Shaping an antibody against a staphylococcal primase-like domain

The starting design is an antibody Fv whose heavy and light chains both rest on a largely helical patch of the target, a primase-like DNA-binding domain-containing protein from Staphylococcus. All structures and binding outcomes here are computational estimates, and none has been measured.

Target: INMDFKKFIIPQVSAKMLEEYKQDNDPVYDFKVVEFDTWNVDKVSQAIVYYRYKLFCENSGYRPLSERKFYKTFEQHLSKKWRKDRARYYSVSDLQNKVGYFEPTLLPNGEPRQSYIKVV

Starting design: VH: QVQLVQSGGGVVQPGRSLKLSCLASGYSLDNSFMNWVKQRPGRGLEWIGRIIFVNGKIHYNQDFKDRFTISRDKSKNTLYLQMNSLRPEDTAVYYCARQIPPDRLDWGQGTLVTVSS VL: DIQMTQSPSTLSASVGDRVTITCKASENVLKLLSWYQQKPGKAPKLLIYGASNLHTGVPSRFSGSGSGTDFTLTISSLQPDDFATYYCGQFYGTKTTFGQGTKVEVK

Antibody residues carry the prefix H: (heavy) or L: (light), and target residues have none. Numbering is sequential along each chain.

CDR-H1 lies against V34, T38, F56 and N59, while CDR-H2 reaches D30 and the stretch from S60 to Y62. CDR-H3 meets V34 and E35. The light chain touches L55 and Y101 through CDR-L1, and E58 and N59 through CDR-L3. Each variant is compared with the baseline, the best design up to that point.

What does L:N53M, in CDR-L2, do?

Prediction: The variant ranks better and becomes the baseline. Asparagine makes no lasting contact with the target, whereas methionine lies against Q96. Its longer, flexible side chain probably bridges a gap that asparagine leaves open.

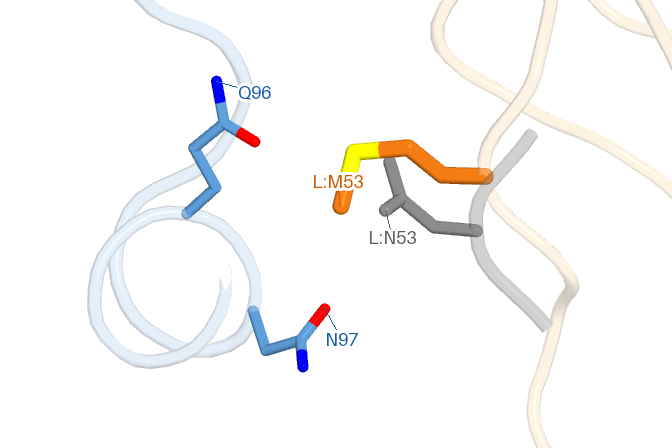
L:N53M near target Q96 and N97, with the old side chain gray, the new one orange and target residues blue. These views use one predicted model apiece and draw its polar contacts as dashes; a bond that most other predictions lack is treated as absent in the text.

How does H:K57H, in CDR-H2, fare?

Prediction: It scores below the baseline and is dropped. Lysine lies along Y62 and hydrogen-bonds to the backbone of S60 and G61. Histidine keeps touching Y62 and hydrogen-bonds to it, but the backbone bonds disappear, and H:N55 loses its packing against D30. Lysine's reach and charged tip seem better suited to the exposed backbone where this helix ends.

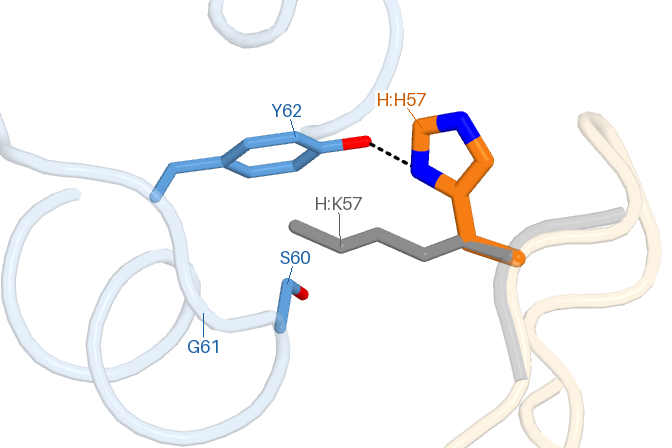
H:K57H with target S60, G61 and Y62.

What happens with H:V54K, also in CDR-H2?

Prediction: The mutation is expected to hurt and is not kept. Valine rests against D30; lysine forms a salt bridge with it and touches Y29. Elsewhere, H:Q99 gains a hydrogen bond to N59 and L:M53 reaches N97, but packing is lost between H:N31 and T38 and between H:N55 and D30. The charge pair may not repay the disturbance to its neighbors.

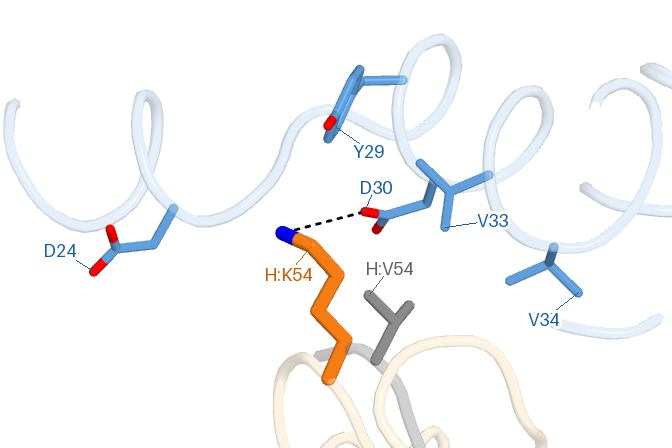
H:V54K with target Y29, D30, V33 and V34.

What comes of L:T94L, in CDR-L3?

Prediction: This variant ranks worse, so threonine stays. Threonine only grazes the stretch from E58 to G61. Leucine presses against S60 and G61, and H:N31 gains a hydrogen bond to the V33 backbone. These added contacts do not explain the decline, though a bulky hydrophobic group may suit this polar turn poorly.

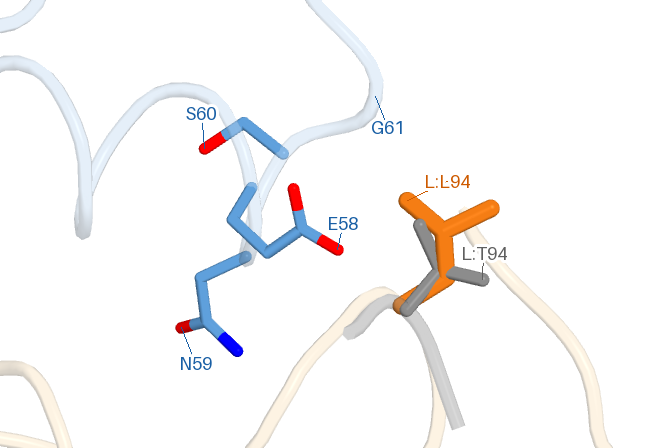
L:T94L with target E58, N59, S60 and G61.

How does the design respond to H:I52G, in CDR-H2?

Prediction: It scores far below the baseline and is discarded. Isoleucine sits against S60, and with glycine the complex can no longer be modelled reliably. Removing the side chain plausibly leaves a cavity and loosens the loop that holds H:N55 and H:K57.

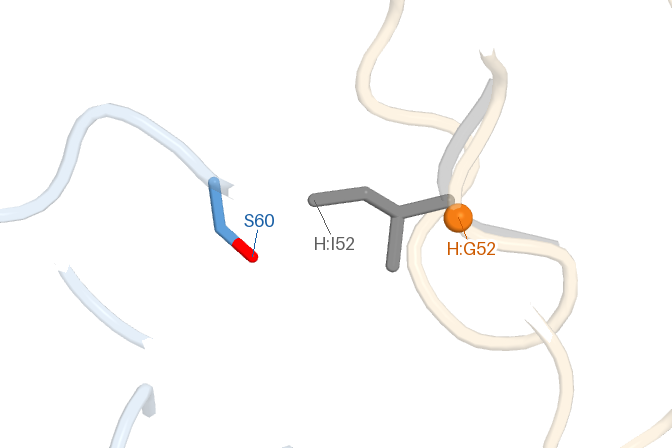
H:I52G with target S60.

What about L:L32M in CDR-L1 together with L:F91W in CDR-L3?

Prediction: The pair ranks about level with the baseline and is not adopted. Methionine touches L55 just as leucine does, and tryptophan preserves phenylalanine's hydrogen bond to N59. That bond comes from the antibody's backbone, which may explain the tolerance for a larger ring. Neither mutation is tested alone.

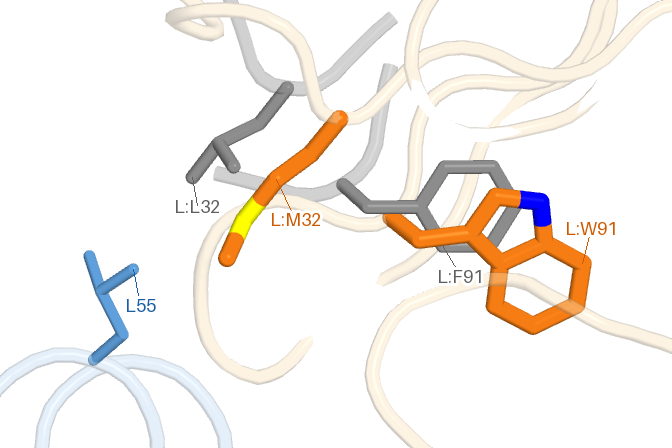
L:L32M and L:F91W with target L55.

What does L:T94Y do in CDR-L3?

Prediction: It is computed to be strongly unfavorable and is set aside. Threonine's light touch on E58 through G61 gives way to a complex with no trustworthy placement. Together with the leucine result, this suggests little room for a bulky, inflexible side chain.

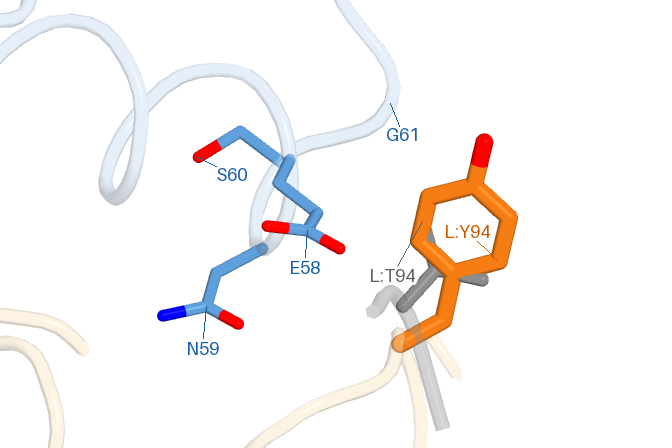
L:T94Y with target E58, N59, S60 and G61.

How does H:N31Q, in CDR-H1, compare?

Prediction: The mutation is expected to help and joins the baseline. Asparagine touches T38, while glutamine touches both T38 and V33. The extra methylene apparently lets the same amide chemistry cover more of the helix, and the gain comes despite L:L32 losing contact with L55.

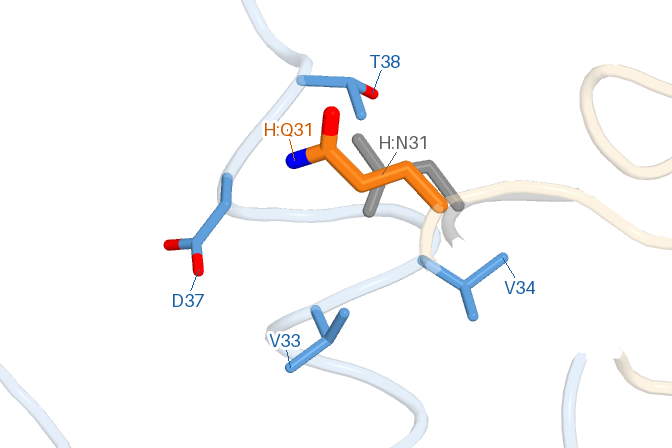
H:N31Q with target V33, V34, D37 and T38.

What follows from L:Y92N, in CDR-L3?

Prediction: The variant scores below the baseline, and tyrosine is retained. Tyrosine both lies against E58 and hydrogen-bonds to it, whereas asparagine hardly reaches it. Being polar is apparently not enough here without the ring's length and surface.

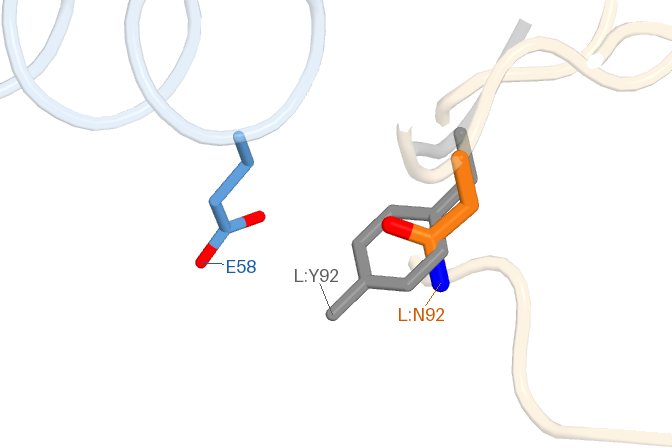
L:Y92N with target E58.

What happens when H:P101H and H:P102L are combined in CDR-H3?

Prediction: The pair is computed to be favorable, and both are carried forward. At H:101, proline's contacts with V34 and E35 give way to histidine's hydrogen bond to T38 and contact with W39, while the antibody's backbone bond to R52 persists. At H:102, proline only skims R52 and N59, but leucine settles against L55 and N59.

Nearby, H:R50 gains a hydrogen bond to N59, H:R104 gains one to the N97 backbone, and L:L32 returns to L55. Replacing the prolines may let the loop fit the helices more closely, but neither mutation can be credited alone.

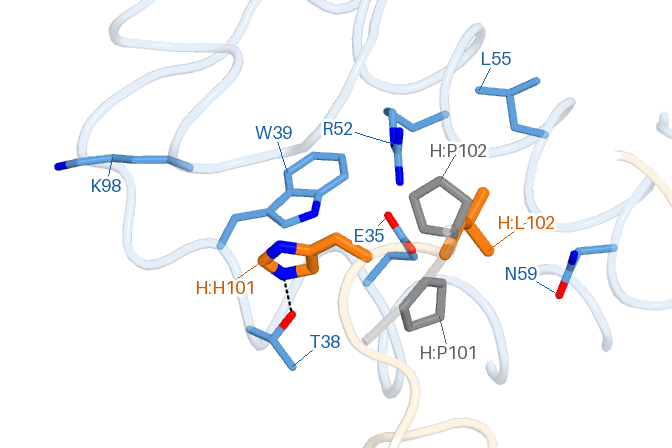
H:P101H and H:P102L with target T38, W39, R52, L55 and N59.

What does H:H101N do in the same loop?

Prediction: It makes little difference, so histidine stays. Asparagine gives up T38 and W39, instead touching V99 and hydrogen-bonding to its backbone. The bond to R52 remains, while H:K57 loses its bond to G61. The histidine's particular contacts therefore seem replaceable.

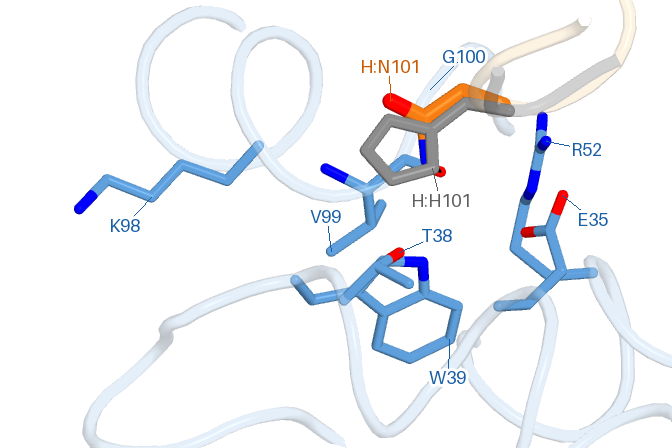
H:H101N with target T38, W39, R52 and V99.

How does L:T94E fare in CDR-L3?

Prediction: It scores about the same as the baseline and is not taken up. Glutamate rests against G61, where threonine makes only glancing contact. Unlike leucine and tyrosine, tried on an earlier baseline, it is both flexible and charged, and may avoid crowding by turning its tip toward solvent.

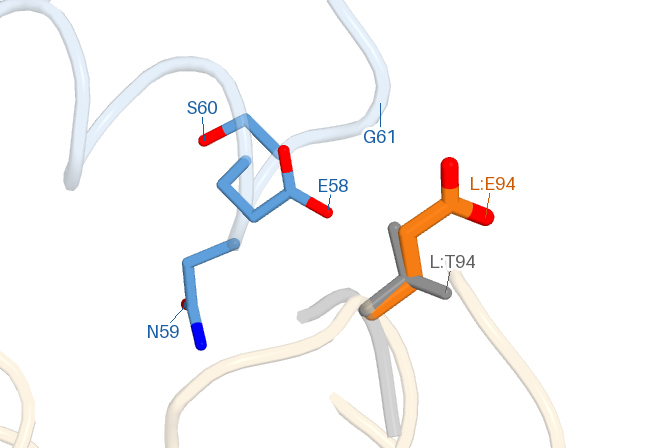
L:T94E with target E58, N59, S60 and G61.

What comes of H:F33W, in CDR-H1?

Prediction: It ranks worse, and phenylalanine remains. Tryptophan keeps the contacts with V34, F56 and N59 and adds S60, while H:H59 gains a hydrogen bond to the S60 backbone. However, H:R50 and H:Q99 lose their bonds to N59, and H:K57 loses its bond to G61. The larger ring probably displaces these polar neighbors.

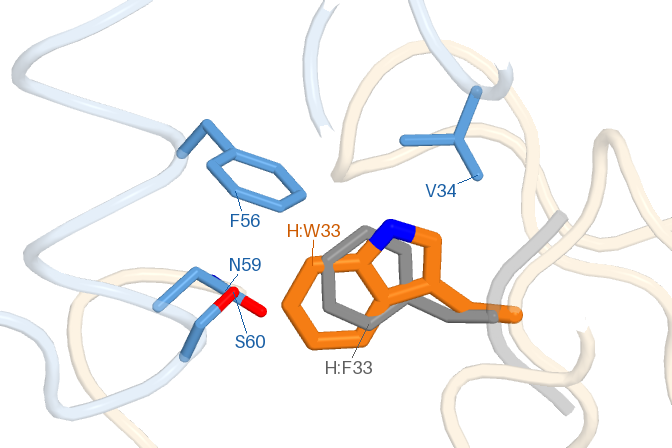
H:F33W with target V34, F56, N59 and S60.

What does H:Y27R, in CDR-H1, do?

Prediction: The mutation is computed to be roughly neutral and is left out. Tyrosine only brushes T38, and arginine finds no consistent partner. This position seems too peripheral to matter much.

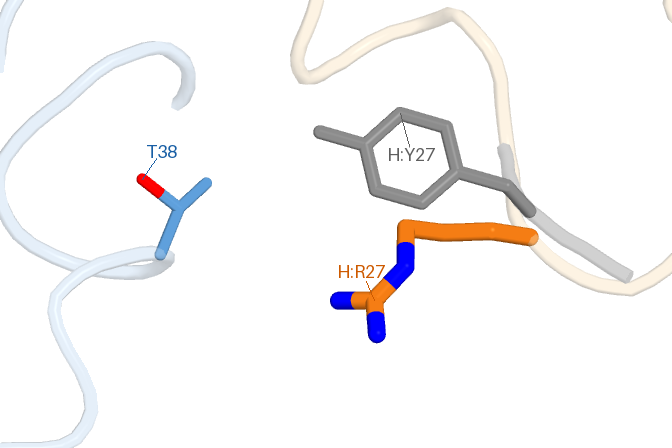
H:Y27R with target T38.

The best design overall carries L:N53M, H:N31Q, H:P101H and H:P102L. It ranks far better than the start, and its interface is predicted with confidence.

Final design: VH: QVQLVQSGGGVVQPGRSLKLSCLASGYSLDQSFMNWVKQRPGRGLEWIGRIIFVNGKIHYNQDFKDRFTISRDKSKNTLYLQMNSLRPEDTAVYYCARQIHLDRLDWGQGTLVTVSS VL: DIQMTQSPSTLSASVGDRVTITCKASENVLKLLSWYQQKPGKAPKLLIYGASMLHTGVPSRFSGSGSGTDFTLTISSLQPDDFATYYCGQFYGTKTTFGQGTKVEVK

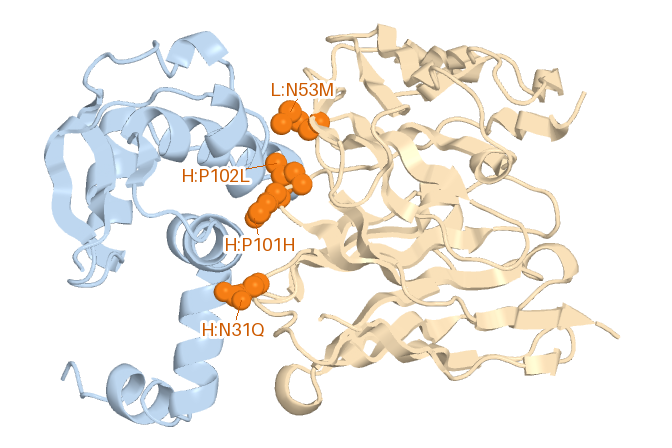
The final complex, with the target pale blue, the antibody pale orange and side chains that differ from the start as orange spheres.

For this target, the predictions favor a close fit around the helix end from L55 to Y62. N59 is the hub, hydrogen-bonding with H:R50, H:Q99 and the backbone of L:F91 and L:G93. Around it, the models prefer phenylalanine at H:33 against V34 and F56, a space-filling hydrophobic residue at H:52 against S60, lysine at H:57 for the exposed backbone, and tyrosine at L:92 against E58.

Farther out, they favor compact valine at H:54 beside D30, glutamine at H:31 across V33 and T38, and a polar residue at H:101 paired with leucine at H:102, which meets L55. Methionine at L:53 is also favored, although its Q96 contact is not evident in the final model.

The predictions argue against stripping H:52 to glycine, shortening H:57 or L:92, enlarging H:33, placing lysine at H:54, or putting leucine or tyrosine at L:94. An added contact is not expected to help if it unsettles those already in place.